Scientist: The target is a SnoaL-like domain-containing protein from an Actinomycetes bacterium: MMAHMKPIETAKRYIELFNARKFTEMGELFAEDSLWESPSDTPATRGRDAIIDRYSAMAETITDMQMTDARFYELDNVVIVEMQTSNPDGPVGRVVDVFDIDNEGRISRMTGYAGPPRLS

The starting binder is an antibody Fv: VH: EVQLVQSGAEVKKPGESLKISCKGSGYRFRHHLIGWVRQMPGKGLEWMGVIDLPFSQTRYSPSFQGQVTISADKSISTAYLQWSSLKASDTAMYYCARAQLTNLYEPDPYYLDVWGKGTTVTVSS VL: QSVLTQPPSASGTPGQRVTISCSGSSSNIGGSYVYWYQQLPGTAPKLFIYRNSRRPSGVPDRFSGSKSGTSASLAISGLRSEDEADYYCAANDVSLRVFVFGTGTKVTVL

Backbone model:
Amino acid sequence: MMAHMKPIETAKRYIELFNARKFTEMGELFAEDSLWESPSDTPATRGRDAIIDRYSAMAETITDMQMTDARFYELDNVVIVEMQTSNPDGPVGRVVDVFDIDNEGRISRMTGYAGPPRLS
Amino acid sequence: EVQLVQSGAEVKKPGESLKISCKGSGYRFRHHLIGWVRQMPGKGLEWMGVIDLPFSQTRYSPSFQGQVTISADKSISTAYLQWSSLKASDTAMYYCARAQLTNLYEPDPYYLDVWGKGTTVTVSS
Amino acid sequence: QSVLTQPPSASGTPGQRVTISCSGSSSNIGGSYVYWYQQLPGTAPKLFIYRNSRRPSGVPDRFSGSKSGTSASLAISGLRSEDEADYYCAANDVSLRVFVFGTGTKVTVL
Repeated sequence: MMAHMKPIETAKRYIELFNARKFTEMGELFAEDSLWESPSDTPATRGRDAIIDRYSAMAETITDMQMTDARFYELDNVVIVEMQTSNPDGPVGRVVDVFDIDNEGRISRMTGYAGPPRLS
Repeated sequence: EVQLVQSGAEVKKPGESLKISCKGSGYRFRHHLIGWVRQMPGKGLEWMGVIDLPFSQTRYSPSFQGQVTISADKSISTAYLQWSSLKASDTAMYYCARAQLTNLYEPDPYYLDVWGKGTTVTVSS
Repeated sequence: QSVLTQPPSASGTPGQRVTISCSGSSSNIGGSYVYWYQQLPGTAPKLFIYRNSRRPSGVPDRFSGSKSGTSASLAISGLRSEDEADYYCAANDVSLRVFVFGTGTKVTVL
């Protein structure tokens, strides 16, 4: 029985673990030499341990934010997830994450994009 | 307890260099941001810039771009504010503060939650 | 540079309610969270309100913040002598990509 999840299941698990603040467990979804990047203003983060460290830092700074209303698009080994970021006061933004999944079922690259909340 | 300890008061002459420090304790310094704020005598607060410690990336207010250098040494949990050539108009109180994010991927939406006590810099001939 | 405008002063007697306004634009208060800082004489500023209306632990519940459109307000109910300080609003300006402080309001307890 293969231990690897399908690409879309990996992206769903990422969101579950992020929302649960289980970042060590979330880090196991990433390849050891994976790349995490965001738009032009932030340098890329390379490596599983550095990615876990960054998410741990975010948890210390953004304590009540959740990823909500996720919509998933999967083609081959790529998953695109469009979602809202929300806190108890309501939506604060919209995020698109692009996951590149390797042959072992792990995230080899994740690219995040942010924008304003969806119009209602 | 979260603390930011700033270096002592400085009295300098125009043209001299200066590097003041801000040491964090009681939290994971390398996981947060450090912002710098100027308060000229009898005036309000002015944001100077911020360093993102996880990425060692700095961002300056346009008013201070090229006027100061913000840096850090993560191994000793210390951020710095530095001038290469001081002016009399640099006479002010300088605060460091821990900056927090309000957005997941955005370096811009900061607020300052814990402040140092400040460093007085006096530049006079 | 972007500026958040506050009245230079406000005053009240002990027990009264004092309100401090903060006026900005769609690129700062209208588009981002408002923060409030108290600066007691001779001391560093202290965060009193974040995300428009939330109080950090240790800030008395007689301090409240609100936001409407491009304006924000800090209210101090049950005014006490220890509330005599300078108060600054602050917000990010998303257009200029800077953090901006207000002009400051000196609160005097009569």

How does it sit?

Colleague: All structures and binding changes here are computed, not measured in a lab. Numbering is sequential along each chain, with HC and LC marking the binder's heavy and light chains.

In CDR-H3, HC L104 rests against target F18, M58 and M65, while HC Y105 lies on the target's strands and hydrogen-bonds to its D97. CDR-H1 follows a helix, pairing HC R28 and R30 with target E60 and D53. LC R51, R54 and R97 form salt bridges with aspartates in the target's loops.

Scientist: What does HC N103R do in CDR-H3?

Colleague: Computed binding goes up, making this mutant the incumbent, the best design so far and the base for further mutations. Asparagine only grazes target I62, whereas the longer arginine hydrogen-bonds to the backbone of target V92. Nearby, HC Y105 and E106 gain packing against target D97 and A114.

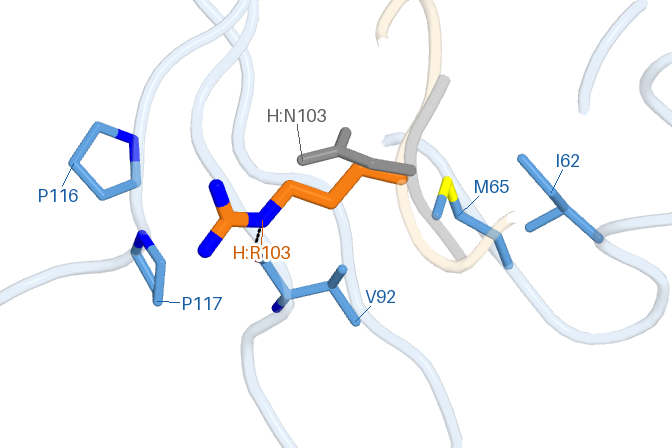
HC N103R near target I62 and V92, with the old side chain gray, the new one orange and target residues blue. Only one of the repeated predictions is pictured each time, with dashes for its possible hydrogen bonds; only those that persist from model to model count as bonds in the text.

Scientist: And HC R103G?

Colleague: Predicted binding is far weaker, so arginine stays. Glycine has no side chain to reach target V92 and may loosen the loop, but the mutant's pose is too uncertain to describe.

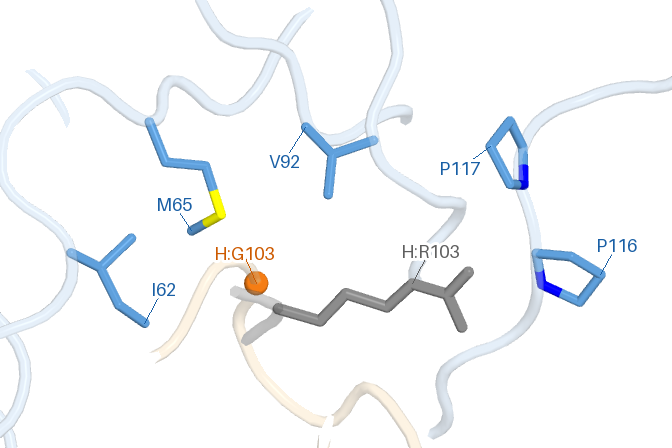
HC R103G with target I62, M65 and V92.

Scientist: What about HC F55S in CDR-H2?

Colleague: It scores below the incumbent. Phenylalanine lies against target T42, P43 and R54. Serine may be too short to engage that patch, though it cannot be placed reliably.

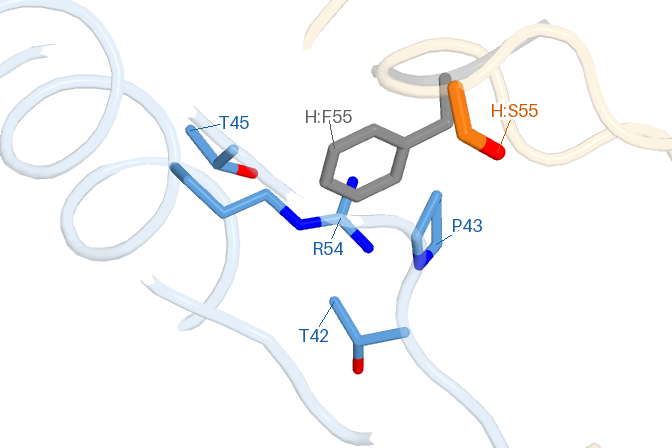
HC F55S with target T42, P43 and R54.

Scientist: How does HC L101N fare in CDR-H3?

Colleague: Computed binding is about level, and leucine stays. Leucine touches target T61 and I62, while asparagine keeps only I62, suggesting that the T61 contact is dispensable here.

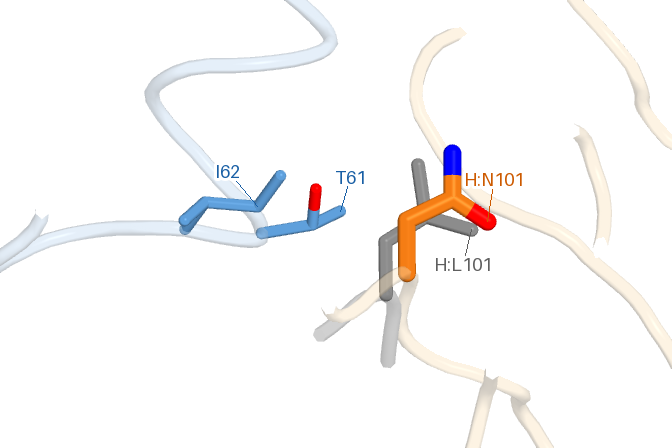
HC L101N beside target T61 and I62.

Scientist: And HC R30K in CDR-H1?

Colleague: Predicted binding hardly changes, so the incumbent stands. Lysine keeps the charge but loses the salt bridge to target D53. HC R103 gains packing against target V92, which might compensate.

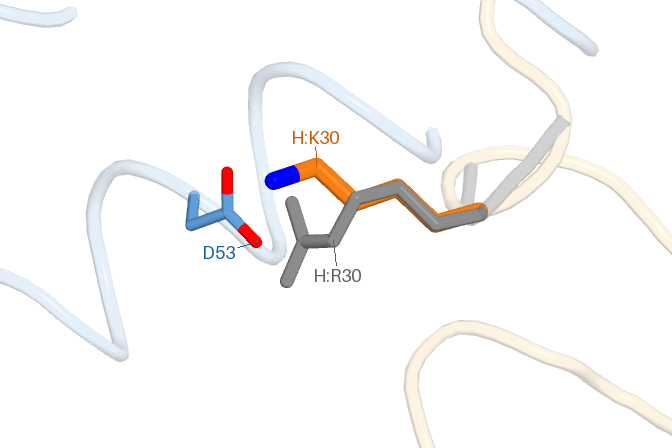
HC R30K with target D53.

Scientist: What happens with HC L101V?

Colleague: This mutant scores above the incumbent and replaces it. Valine keeps target I62 and gives up T61, just as asparagine does, so the contacts don't explain the gain. Its branching close to the backbone may steady the loop.

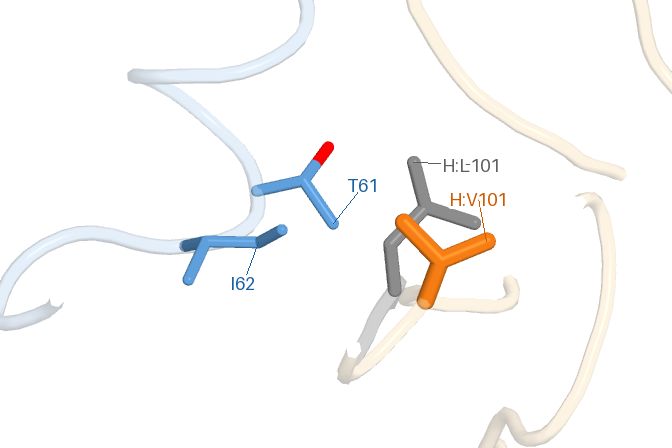
HC L101V beside target T61 and I62.

Scientist: What about HC P54Y in CDR-H2?

Colleague: Computed binding stays about the same, and proline remains. Proline has no stable contact, whereas tyrosine lies along target D53, R54 and A57, hydrogen-bonding to D53 and the R54 backbone. Losses in CDR-H1 may offset this: HC H31 drops its hydrogen bond to target D53, and HC R28 and H32 lose contacts with target E60.

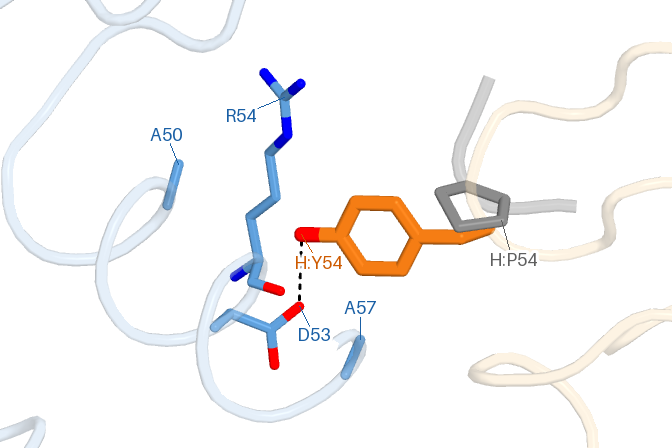
HC P54Y with target D53, R54 and A57.

Scientist: And HC Y105K in CDR-H3?

Colleague: Computed binding goes down, so tyrosine stays. It covers a broad surface including target W36, V95, G112 and A114, and hydrogen-bonds to D97 and, through its backbone, S38 and S40. Lysine still touches W36 and V95, forms a salt bridge with D97 and hydrogen-bonds to target Y14 and Y55. Those polar links apparently cannot replace the ring's fit.

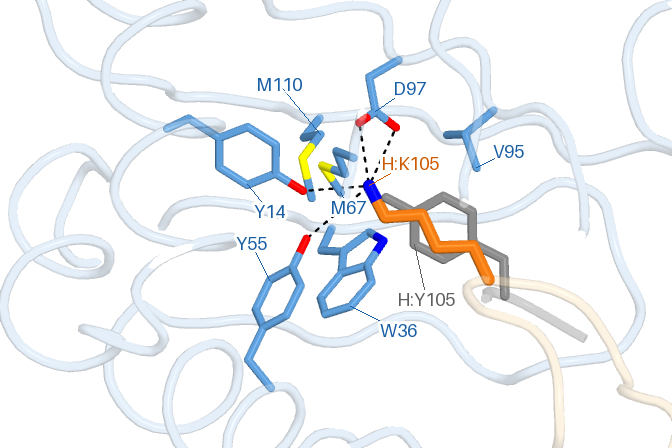
HC Y105K among target Y14, W36, Y55, V95 and D97.

Scientist: What comes of HC H31V+P54Y+Q100K, across the three HC loops?

Colleague: Predicted binding is stronger, and all three mutations carry forward. HC V31 gives up histidine's hydrogen bond to target D53 and rests on A57 and E60. HC Y54 again lies along the helix and bonds to target D53, which also gains a salt bridge from HC R30. HC K100 only brushes target E60 and T61, where glutamine packs against T61.

Since P54Y alone is neutral, valine may make room for tyrosine near target D53, but no single mutation can take the credit.

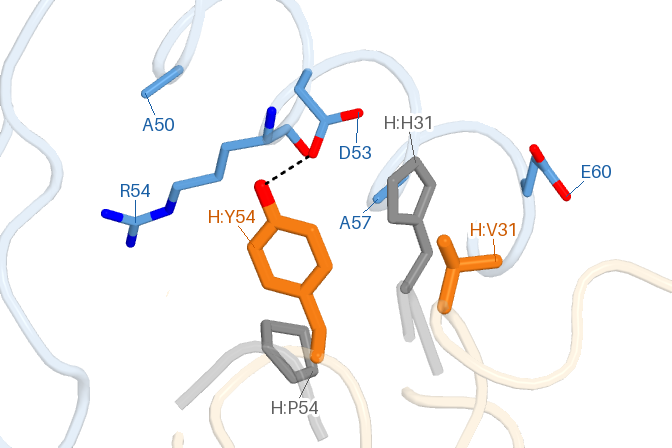
HC H31V+P54Y with target D53, R54, A57 and E60.

Scientist: How about HC R30K + LC R54L + LC R97H?

Colleague: That mutant scores far below the incumbent and is dropped. Each arginine's salt bridge disappears: HC R30 with target D53, LC R54 in CDR-L2 with target D89, and LC R97 in CDR-L3 with target D41. HC R103 also loses its hydrogen bond to target V92. Lost charge pairing is a likely cause, though the cost cannot be divided among the mutations.

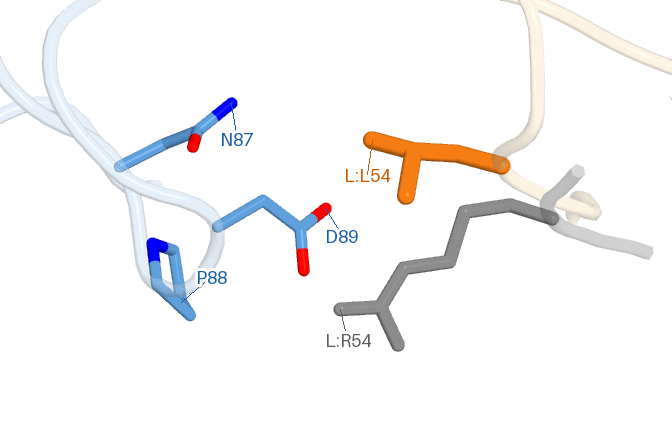
LC R54L with target N87, P88 and D89.

Scientist: What does HC V31K do?

Colleague: It weakens predicted binding, so valine stays. Lysine keeps target A57, leaves E60, and engages D53 through a salt bridge and a backbone hydrogen bond. Meanwhile HC R28 and R30 both lose their bridges to that aspartate, so the added charge seems to compete with its neighbours.

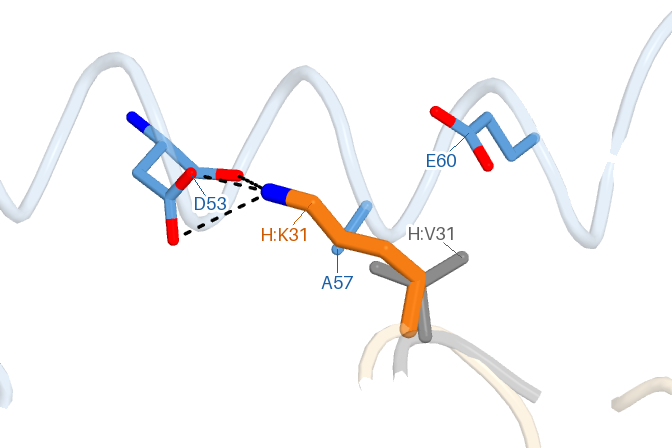
HC V31K with target D53, A57 and E60.

Scientist: And LC R51F in CDR-L2?

Colleague: Computed binding goes down. Arginine pairs with target D64 and D89 and leans on N87, while the uncharged ring merely skims N87. LC Y33 loses its hydrogen bond to that asparagine too, and new HC contacts apparently fail to compensate.

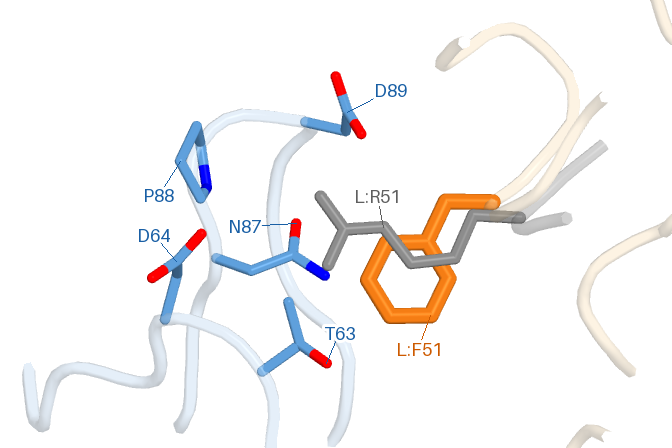
LC R51F with target D64, N87 and D89.

Scientist: What about LC R51K?

Colleague: It also scores below the incumbent. Lysine makes only glancing contact with target D64 and N87 and forms neither salt bridge, although LC R54 picks up target D64. Charge alone seems insufficient without arginine's reach and forked tip.

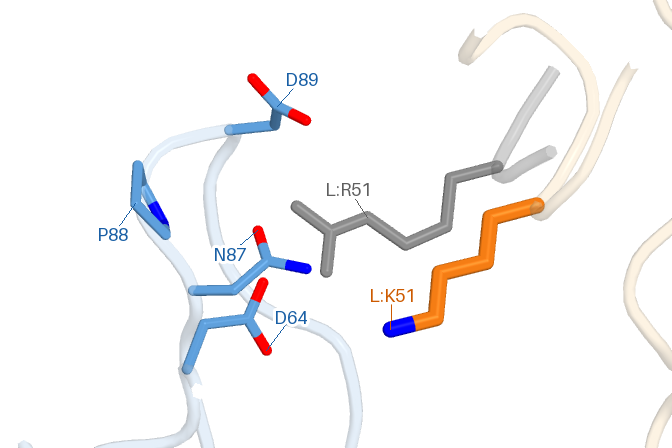
LC R51K with target D64, N87 and D89.

Scientist: How does HC Y54M+F55Y+Y105N fare?

Colleague: Predicted binding is far weaker, and none of these is kept. HC M54 loses tyrosine's hydrogen bonds to the helix and scarcely reaches target A57. HC Y55 holds target T42 and P43 but not R54. HC N105 touches target W36 and hydrogen-bonds to target R54, but loses D97 and most of the strand surface. That echoes Y105K, though any of the three may contribute.

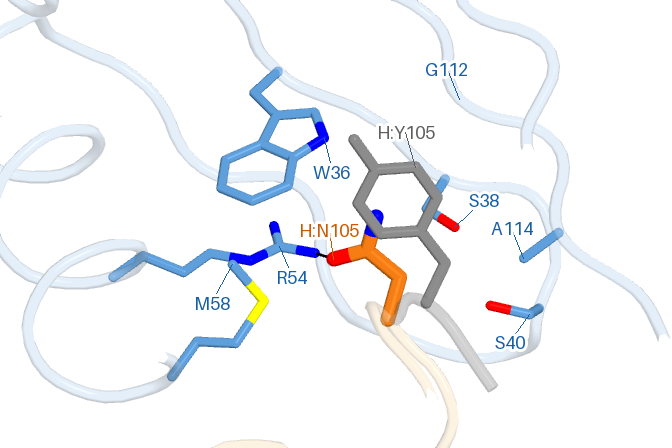
HC Y105N among target W36, R54, G112 and A114.

Scientist: And LC R51Y?

Colleague: Computed binding goes down, leaving arginine in place. Tyrosine lightly touches target N87 and V92, with no bridges to D64 or D89. Hydrogen bonds from LC Y33 and HC R103 vanish as well. A hydroxyl appears to be no substitute for arginine between two acids.

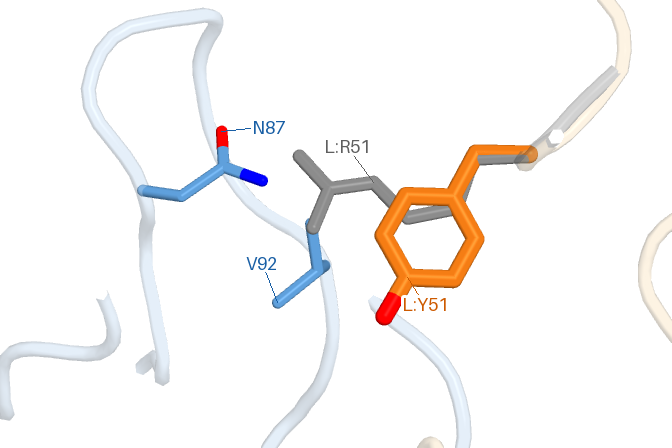
LC R51Y near target N87 and V92, with the old binder laid onto the new pose.

Scientist: What happens with HC F55R?

Colleague: Predicted binding is stronger, and this mutant becomes the incumbent. Phenylalanine's packing against target T42, P43 and R54 gives way to a salt bridge with target D41. HC Q57 shifts its hydrogen bonding from target D41 to T42, and HC Y105 gains packing against target S38. These gains seem to outweigh both the like charge of nearby target R54 and HC Y54's lost contacts with target D53.

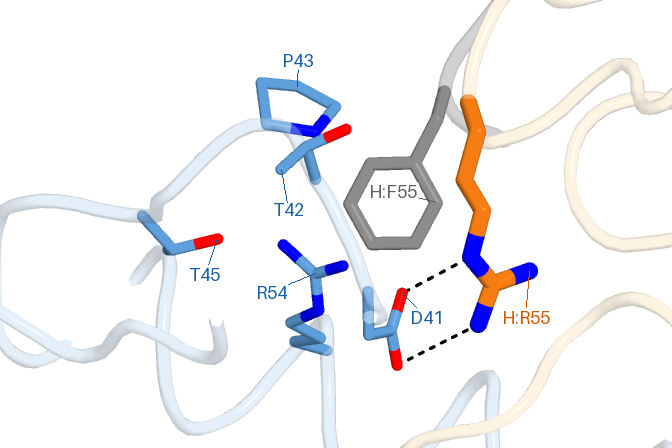
HC F55R with target D41, T42, P43 and R54.

Scientist: Which design is best overall?

Colleague: The one carrying HC H31V+P54Y+F55R+Q100K+L101V+N103R. Its interface is confidently modelled, and its predicted binding is far stronger than the starting design's. Its sequence is: VH: EVQLVQSGAEVKKPGESLKISCKGSGYRFRVHLIGWVRQMPGKGLEWMGVIDLYRSQTRYSPSFQGQVTISADKSISTAYLQWSSLKASDTAMYYCARAKVTRLYEPDPYYLDVWGKGTTVTVSS VL: QSVLTQPPSASGTPGQRVTISCSGSSSNIGGSYVYWYQQLPGTAPKLFIYRNSRRPSGVPDRFSGSKSGTSASLAISGLRSEDEADYYCAANDVSLRVFVFGTGTKVTVL

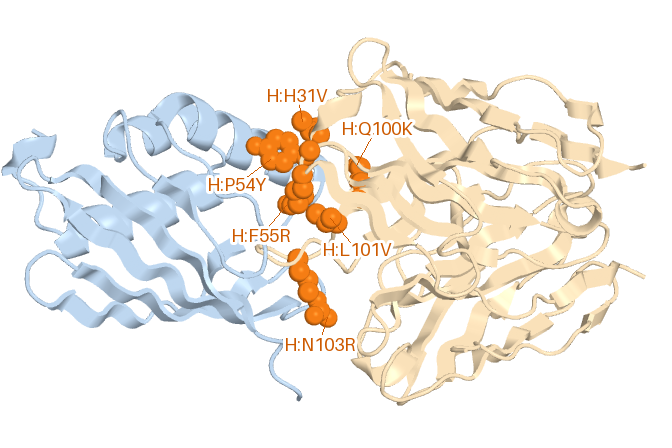
The final complex, with the target pale blue, the binder pale orange and mutated side chains as orange spheres.

Scientist: So what does this target want from a binder?

Colleague: The predictions favor an aromatic anchor surrounded by arginines. Tyrosine at HC 105 covers the target's strands and bonds to its D97. Arginine suits LC 51 between target D64 and D89, HC 55 beside target D41, and HC 103 against target V92. Compact valine suits HC 101 against target I62. Along the helix, HC V31, Y54 and K100 are favored as a set.

They disfavor lysine or aromatic rings at LC 51, lysine at HC 105 or HC 31, glycine at HC 103, serine at HC 55, and removing HC R30, LC R54 and LC R97 together. A new salt bridge does not guarantee stronger predicted binding, so weigh it against the contacts it displaces.